# Swaps in a minibinder against a universal stress protein

The target was a universal stress protein from Streptomycetaceae: MPTTSARRPCPEQRVLVLVGFNGSPRGDRALAYAAGHAARTGADLLLLAADEDPALWPTHVRRRDQRVQALLRQAEAVLAGLDVRWRMQISDAAPSAALRDCARRCHADLIVVGASTARWRRLLSHRVGAALARDAPAPILVVP

The starting binder was: DIEDEIEDLLKNGEFVPLPENVPEHIAKRLPQPWVKLEGVEEDDPEFKDFYIYAQPAEEDGKPYAPLLITPKPKQ

The two are predicted to dock like this:
Amino acid sequence: MPTTSARRPCPEQRVLVLVGFNGSPRGDRALAYAAGHAARTGADLLLLAADEDPALWPTHVRRRDQRVQALLRQAEAVLAGLDVRWRMQISDAAPSAALRDCARRCHADLIVVGASTARWRRLLSHRVGAALARDAPAPILVVP
Amino acid sequence: DIEDEIEDLLKNGEFVPLPENVPEHIAKRLPQPWVKLEGVEEDDPEFKDFYIYAQPAEEDGKPYAPLLITPKPKQ
């Protein structure tokens, strides 16, 4: 085998799947779907916790750390037993802006979000927004 | 009921080999098949500029269909 593998274009660049995650049961289903896919295909998984909570601003350092640890424990529970590389980021921005900006910055190949309403079409209007979908740097997958 | 909406959408869509306007290396990594949904913009006009695809599946005997949303090409 030639020793030129170091000179190849990075064909081993792993696909990055960005998942909106907030620790809810619907968010857990979206995470599980994305993780199962990532494990089967060798993609990396980036979880984005993008929930704006004004109550956290006055004491944000301690409460934010506790929230991050709770979200990490929830993610570990959902991902238990799956062979997937994952990491998590937190954003204080509105969820649609946070997902778009993170996907652009990290070069996500797929954005995954969960359904949270009884009416499927209205969920797309509320969670993703036409503006996010139009300006998204990657396709958006909505998991019911 | 979201499960009933999923079944209705799947009955009225057309199967496609790969979603349009998605890079092939991404589309091939997703499970197959895909059903292209029609008429979504009739109730939700903000989707007039998007293709919407559903991935038909079942979970415990209930319909389960993740949606893929891609922008239509500009004219």

All structures, and every gain, loss or lack of change described here, were computed rather than measured.

1. The first candidate, p.Arg29Tyr/p.Phe50Gln, left predicted binding about the same. In the binder's second helix, Arg29 had touched target Val15 and Thr41 and made a backbone hydrogen bond to His37; tyrosine kept only Thr41. In the second strand, glutamine exchanged the phenylalanine's packing against target Ala133 and Arg134 for a hydrogen bond to the Ala133 backbone. The starting design was kept.

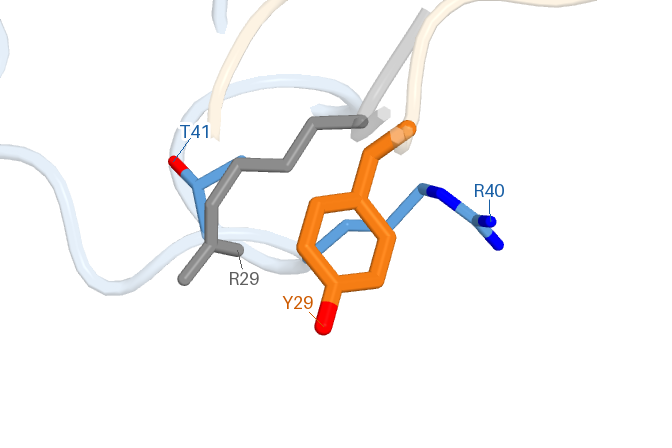
The p.Arg29Tyr swap beside target Arg40 and Thr41, with the old binder laid onto the new pose, the old side chain gray, the new one orange and target residues blue. The close-ups each come from a single predicted structure, whose polar contacts are dashed; some don't hold up in repeat predictions, and the text doesn't count them.

2. With p.Arg29Phe/p.Pro31Gln/p.Pro66Asn, predicted binding was stronger. Binder Phe29 settled among target Val17, Ala34, His37, Ala38 and Leu110, a largely nonpolar pocket that plausibly suited an uncharged ring better than arginine. Binder Gln31, in a loop, only grazed the target, as proline had, while Asn66 in the third strand loosened a contact with target Tyr33. Pocket filling seemed the likeliest explanation, though no swap was tested alone. All three were carried forward.

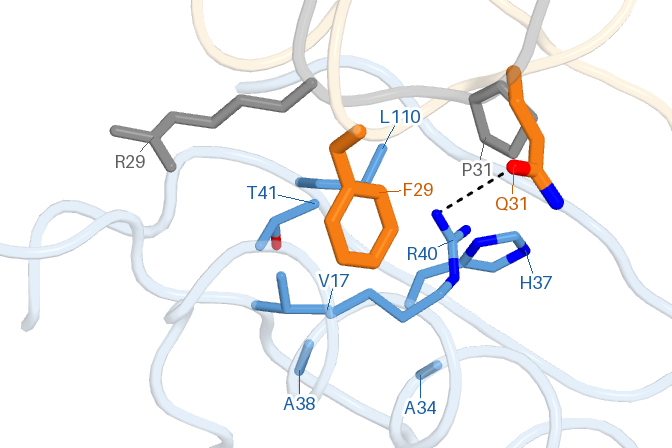
The p.Arg29Phe/p.Pro31Gln swaps with target Val17, Ala34, His37, Ala38 and Leu110.

3. Next came p.His25Arg/p.Glu59Val/p.Ile69Phe, and computed binding went up. In the binder's second helix, Arg25 replaced histidine's hydrogen bond to target Asp109 with a salt bridge and also bonded to the backbone of target Arg14. Binder Val59, in the second strand, rested against target Arg29, where glutamate had paired charges. Binder Phe69 kept the third strand's backbone hydrogen bond to target Ile140 and reached Val142. The pose also shifted, further blurring each swap's share. This became the best design so far.

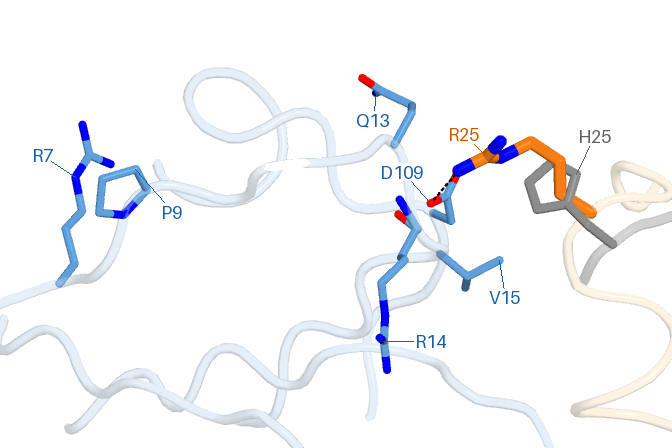
The p.His25Arg swap near target Gln13, Arg14, Val15 and Asp109.

4. For p.Pro23Ile/p.Phe29Asn, predicted affinity was far lower. The binder could not be placed reliably, so its new contacts were unknown. Its loop residue Pro23 had lain against target Pro139, and its Phe29 had filled the pocket. A small polar asparagine would probably fill that space poorly, and losing proline might also have loosened the loop.

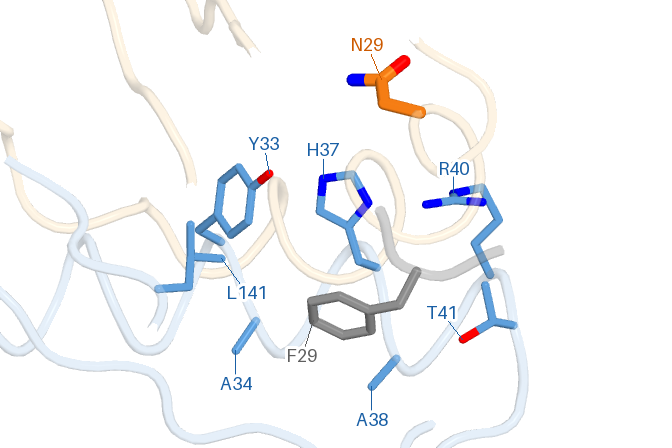
The p.Phe29Asn variant laid onto the earlier design's pose, near target Ala34, His37, Ala38 and Thr41.

5. The candidate p.Phe29Tyr/p.Tyr64Asn/p.Leu68Pro had much weaker predicted binding. No dependable pose emerged. In the binder's third strand, Tyr64 had touched target Thr117, Trp120 and Pro144, and Leu68 had touched target Leu141. Proline could have distorted this strand, asparagine offered less packing surface, and a tyrosine hydroxyl may have been hard to bury in the pocket.

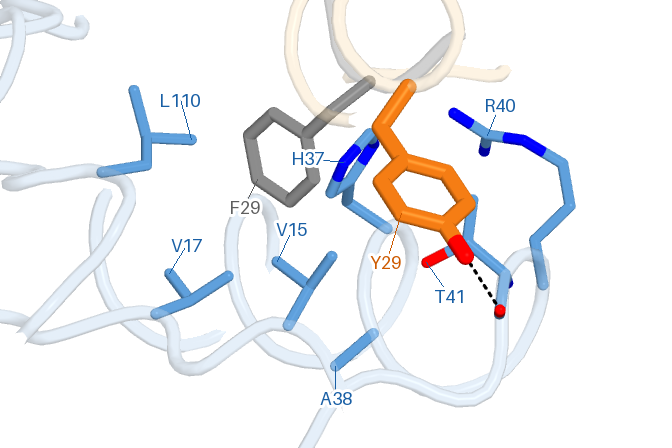
The p.Phe29Tyr swap with target Val17, His37, Ala38 and Leu110.

6. Predicted affinity was higher with p.Ile26Val/p.Thr70Val. In the second helix, binder Val26 kept target Asp109 but gave up isoleucine's contacts with Leu110 and Pro139. In the third strand, binder Val70 only brushed target Pro139, like threonine before it. These local contacts did not explain the gain. A shift in pose may have helped, bringing binder Arg25, Phe29 and Leu30 against target Gln13, Ala43 and Leu110, respectively. Both swaps entered the best design so far.

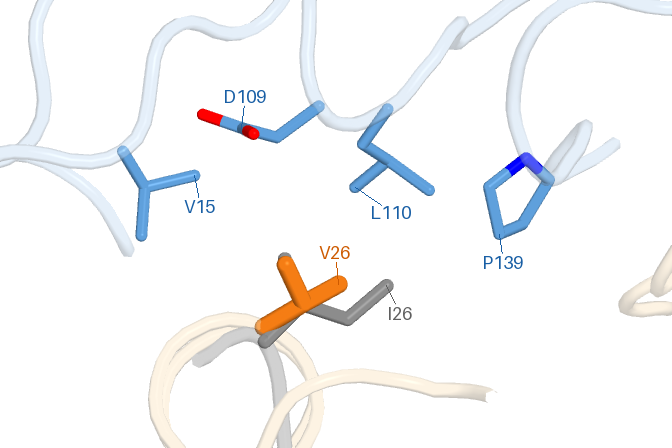
The p.Ile26Val swap beside target Val15, Asp109, Leu110 and Pro139.

7. After p.Phe29Ala/p.Leu68Ile/p.Phe69Met, computed binding went down. Binder Ala29 made a backbone hydrogen bond to target His37 but left the pocket unfilled. Binder Ile68 added target Pro139 to its Leu141 contact. Binder Met69 kept target Leu124 and gained Val128, but lost Trp120 and Val142, which the ring had covered. Removing both aromatic rings probably cost more than the new contacts returned.

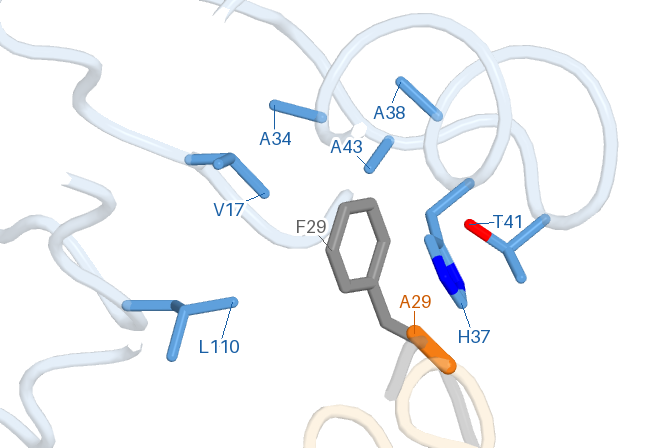
The p.Phe29Ala swap among target Val17, Ala34, His37, Ala38 and Leu110.

8. The swaps p.Glu3Val/p.Asn66Met/p.Val70Ala made predicted binding weaker. In the binder's first helix, Val3 lost glutamate's contact with target Ala118. Binder Met66 lay against target Tyr33, Leu141, Val143 and Pro144, which asparagine had only skimmed. Binder Ala70 stayed marginal, while its neighbour Pro71 lost target Ala136. Extra nonpolar contact at one position thus did not guarantee a gain overall.

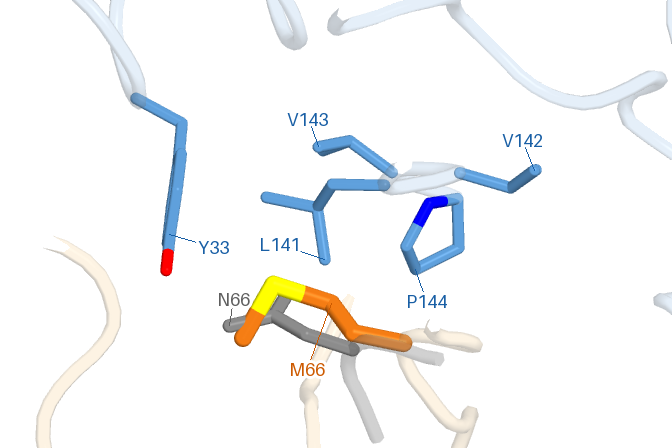
The p.Asn66Met swap with target Tyr33, Leu141, Val143 and Pro144.

9. With p.Lys28Phe/p.Phe29Gln/p.Gln31Ile, computed binding went down sharply. Binder Gln29 touched target Val15 and hydrogen-bonded to Thr41 and His37, but gave up the ring's nonpolar pocket contacts. Binder Ile31 stayed against target His37 without glutamine's hydrogen bond, and binder position 28 remained peripheral. New polar bonds at the rim apparently could not replace a filled pocket.

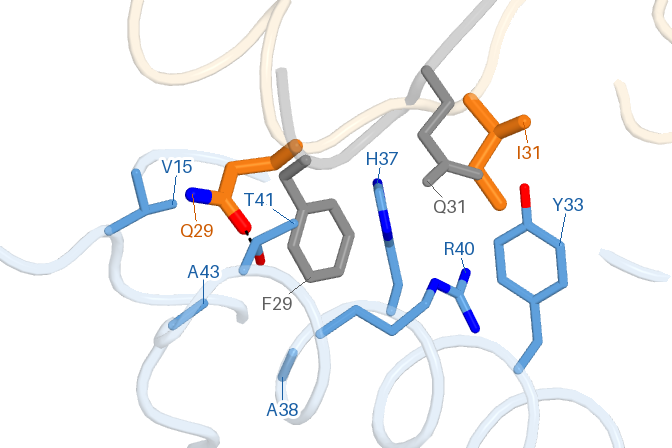
The p.Phe29Gln/p.Gln31Ile swaps near target Val15, His37 and Thr41.

10. Predicted affinity was lower for p.Ile6Trp/p.Asp44Tyr/p.Phe69Trp. In the first helix, binder Ile6 had leaned on target Trp120, whereas tryptophan found no lasting partner. In a loop, binder Tyr44 traded the salt bridge to target Arg121 for a bond to its backbone and contact with Leu124. Binder Trp69 left target Trp120 and Leu124 for Gly129, Ala133 and Ile140. The larger rings may have disturbed the fit around target Trp120.

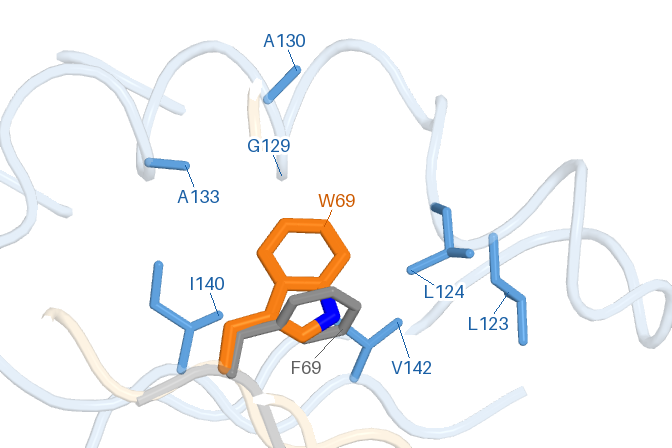
The p.Phe69Trp swap with target Leu124, Gly129, Ala133, Ile140 and Val142.

11. The candidate p.Arg25Phe/p.Gln31Pro/p.Val59Asp showed weaker predicted binding. Binder Phe25 still touched target Val15 and Asp109 but could not form arginine's salt bridge, and binder Pro31 lost the hydrogen bond to target His37. Binder Asp59 gained a salt bridge to target Arg29 while leaving Pro144. That new charge pair seemingly did not offset the losses, which included binder Asp44's bridge to target Arg121.

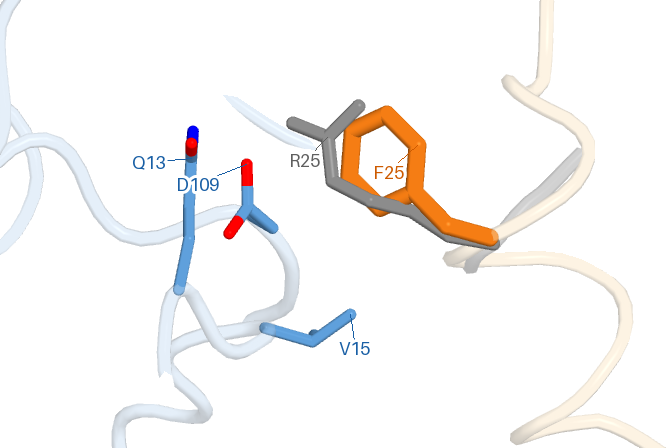
The p.Arg25Phe swap beside target Gln13, Val15 and Asp109.

12. With p.Gln31Pro/p.Asp44Tyr/p.Tyr64Phe, computed binding held about level. Binder Pro31 again lacked the bond to target His37, and binder Tyr44 replaced the salt bridge to target Arg121 with a hydrogen bond. Binder Phe64 kept target Pro144 and added Ala118. The two loop swaps therefore looked tolerable, hinting that their companions mattered more in candidates 10 and 11. Nothing was carried forward.

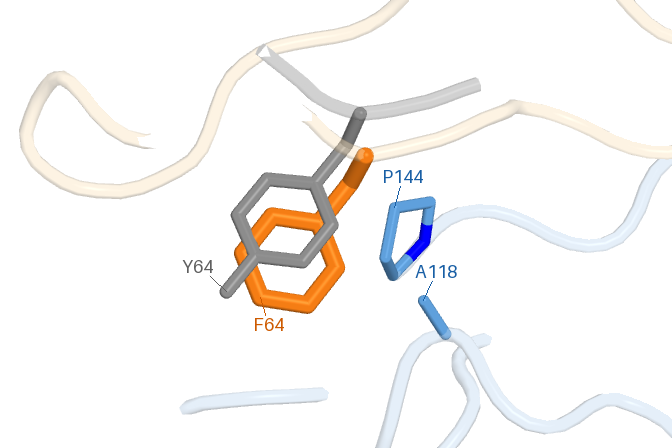
The p.Tyr64Phe swap near target Ala118 and Pro144.

13. The swaps p.Phe29Ile/p.Phe47His/p.Pro71Ser gave lower predicted affinity. Binder Ile29 reached only target Val15 and Thr41 at the pocket's rim, suggesting that shape mattered as well as nonpolar character. In a loop, binder His47 stayed on target Leu124 and bonded to its backbone, but left Arg121. In the third strand, binder Ser71 lost proline's close fit against target Ala136, Ala138 and Pro139, another possible cost.

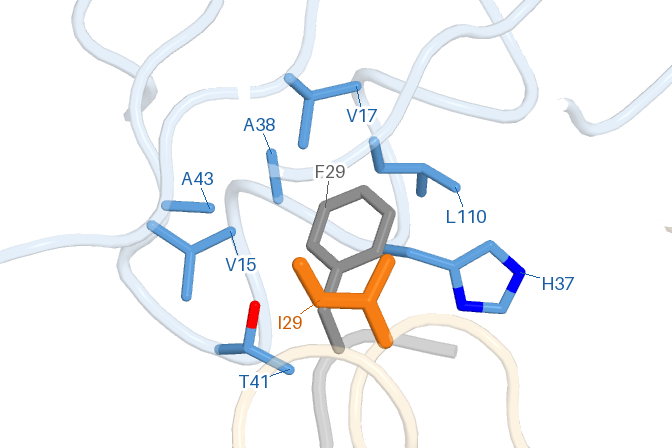
The p.Phe29Ile swap with target Val15, Val17, Thr41 and Leu110.

14. Predicted binding was essentially unchanged by p.Leu30Met/p.Glu46Arg/p.Phe47His. In the second helix, binder Met30 preserved leucine's nonpolar contacts with target Leu110 and Leu141, and binder His47 preserved those of phenylalanine with target Arg121 and Leu124. The binder's loop residue Arg46 lay along target Leu124, Ser125 and Ala133, where glutamate had made little contact, but the salt bridge to target Arg121 disappeared. Gains and losses may have cancelled, and the best design so far stood.

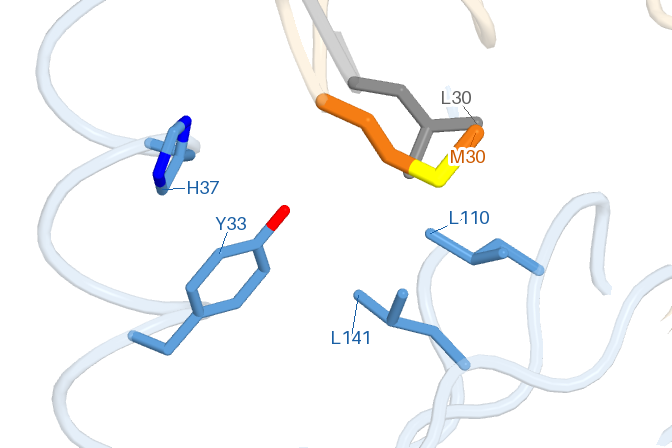
The p.Leu30Met swap among target Tyr33, His37, Leu110 and Leu141.

15. For p.Val26Ile/p.Phe47Ile, predicted affinity stayed about the same. The restored binder Ile26 touched target Asp109 just as valine had. Binder Ile47 lost target Arg121 and only grazed Leu124, so a ring there seemed dispensable. The result also cautioned against crediting valine at binder position 26 alone for the gain in candidate 6. Neither swap was kept.

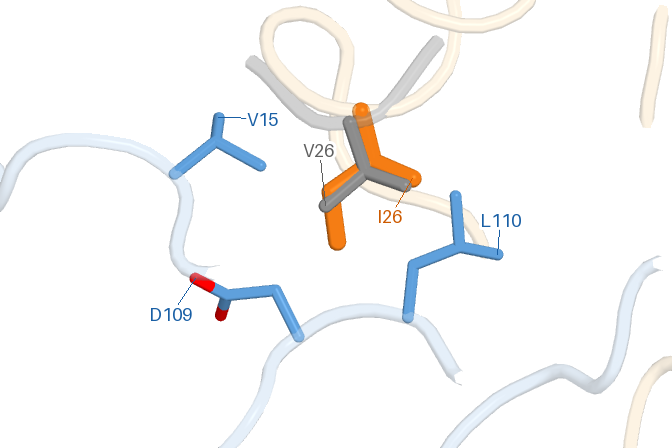
The p.Val26Ile swap beside target Val15, Asp109 and Leu110.

16. Computed binding went down with p.Gln31Leu/p.Ala65Leu. Binder Leu31 lost both the hydrogen bond and the close contact with target His37, whereas the tolerated proline had kept the contact. In the third strand, binder Leu65 made a backbone hydrogen bond to target Thr117, while alanine had only skirted target Val142 and Pro144. Binder Leu30 also came off target Leu141, and binder Ile2 off target Trp120, so the cost may have been spread across the interface.

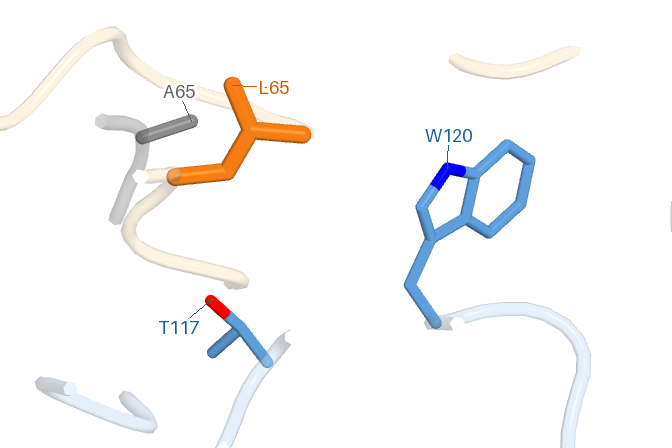
The p.Ala65Leu swap near target Thr117 and Trp120.

17. With p.Leu30Trp/p.Asp43Glu/p.Leu67Ala, predicted binding was far weaker. Binder Trp30 kept target Leu110 but lost Leu141, perhaps being too bulky for leucine's place. In the third strand, binder Ala67 retained the backbone hydrogen bond to target Val142 but no longer reached Trp120. The binder's loop residue Glu43 took over from Asp44 in bridging to target Arg121. Lost nonpolar packing seemed the likeliest cause, though the swaps could not be separated.

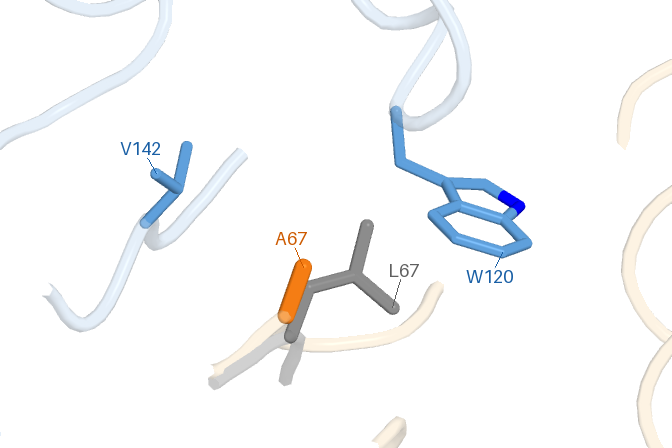
The p.Leu67Ala swap with target Trp120 and Val142.

18. The candidate p.Phe29His/p.Asp49Gln/p.Leu68Thr had much lower predicted affinity. Binder His29 touched target Val17, His37 and Thr41 but missed Ala34, Ala38, Ala43 and Leu110. Binder Thr68 scarcely reached target Leu141, where leucine had packed, and Gln49 in a binder loop made only glancing contact. Putting smaller, more polar side chains against these nonpolar surfaces probably accounted for much of the drop.

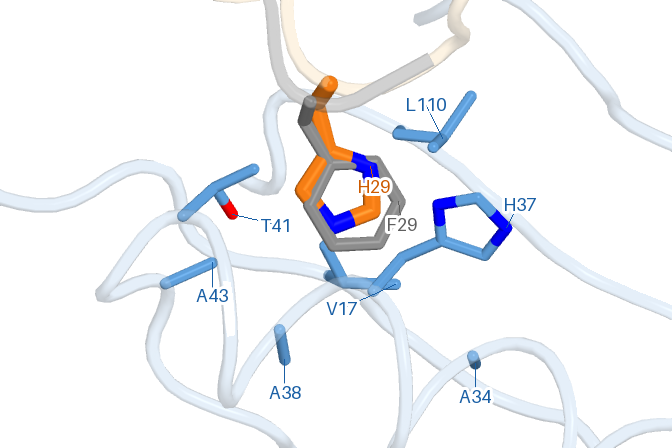
The p.Phe29His swap among target Val17, His37, Thr41 and Leu110.

19. After p.Glu46Gln/p.Phe50Glu/p.Gln55Glu, computed binding went down. Binder Gln46 gained a hydrogen bond to target Arg134, and binder Glu55, in the second strand, gained one to target Tyr33. Binder Glu50 kept target Ala133 but lost the ring's contacts with Ala136 and Ile140. A charge on that nonpolar patch may have cost more than the new bonds supplied.

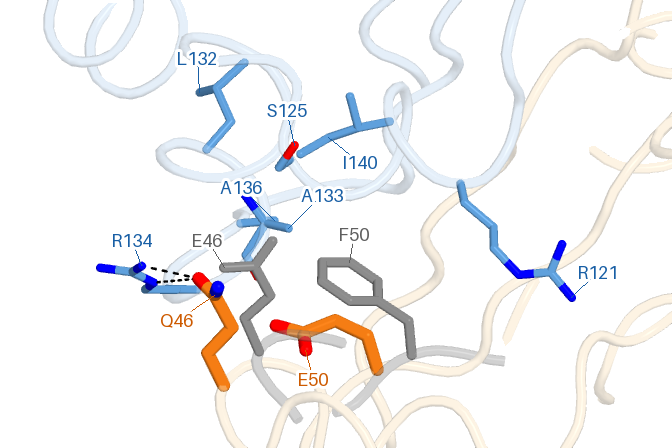
The p.Phe50Glu/p.Glu46Gln swaps near target Ala133, Arg134, Ala136 and Ile140.

The best design overall was candidate 6, with far stronger predicted binding than the start and a confidently modelled interface. It carried p.His25Arg/p.Ile26Val/p.Arg29Phe/p.Pro31Gln/p.Glu59Val/p.Pro66Asn/p.Ile69Phe/p.Thr70Val.

Its sequence was: DIEDEIEDLLKNGEFVPLPENVPERVAKFLQQPWVKLEGVEEDDPEFKDFYIYAQPAEVDGKPYANLLFVPKPKQ

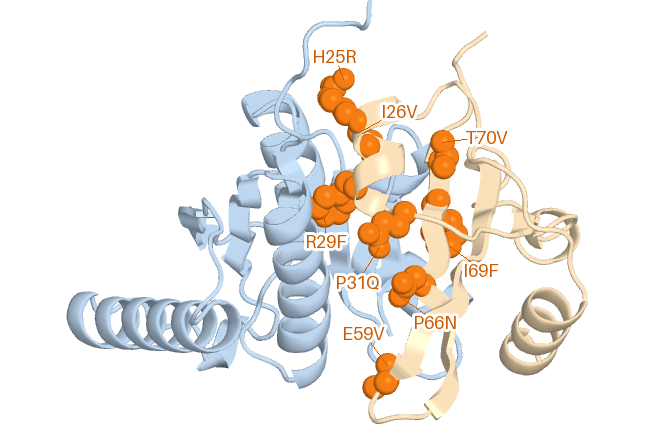
The whole final complex, with the target pale blue, the binder pale orange and side chains that differ from the start as orange spheres.

The predictions favored phenylalanine at binder position 29, in the pocket formed by target Val17, Ala34, His37, Ala38, Ala43 and Leu110. Every candidate that replaced it lost ground, although always alongside other swaps. Nearby, they favored arginine at binder position 25 to pair with target Asp109, leucine or methionine at 30 against target Leu110 and Leu141, and glutamine or proline at 31 against target His37.

They also favored a binder strand paired through its backbone with target Ile140 and Val142. Along it, binder Leu67, Leu68, Phe69 and Pro71 covered a nonpolar surface that included target Trp120, Leu124, Pro139 and Leu141, with binder Ile6 and Phe50 extending the packing. Binder positions 26, 44 and 47 appeared more forgiving. The predictions argued against shrinking the main nonpolar side chains, making them polar, enlarging binder positions 6, 30 or 69 to tryptophan, or placing proline in the middle of the paired strand. Added hydrogen bonds and salt bridges generally did not make up for lost packing.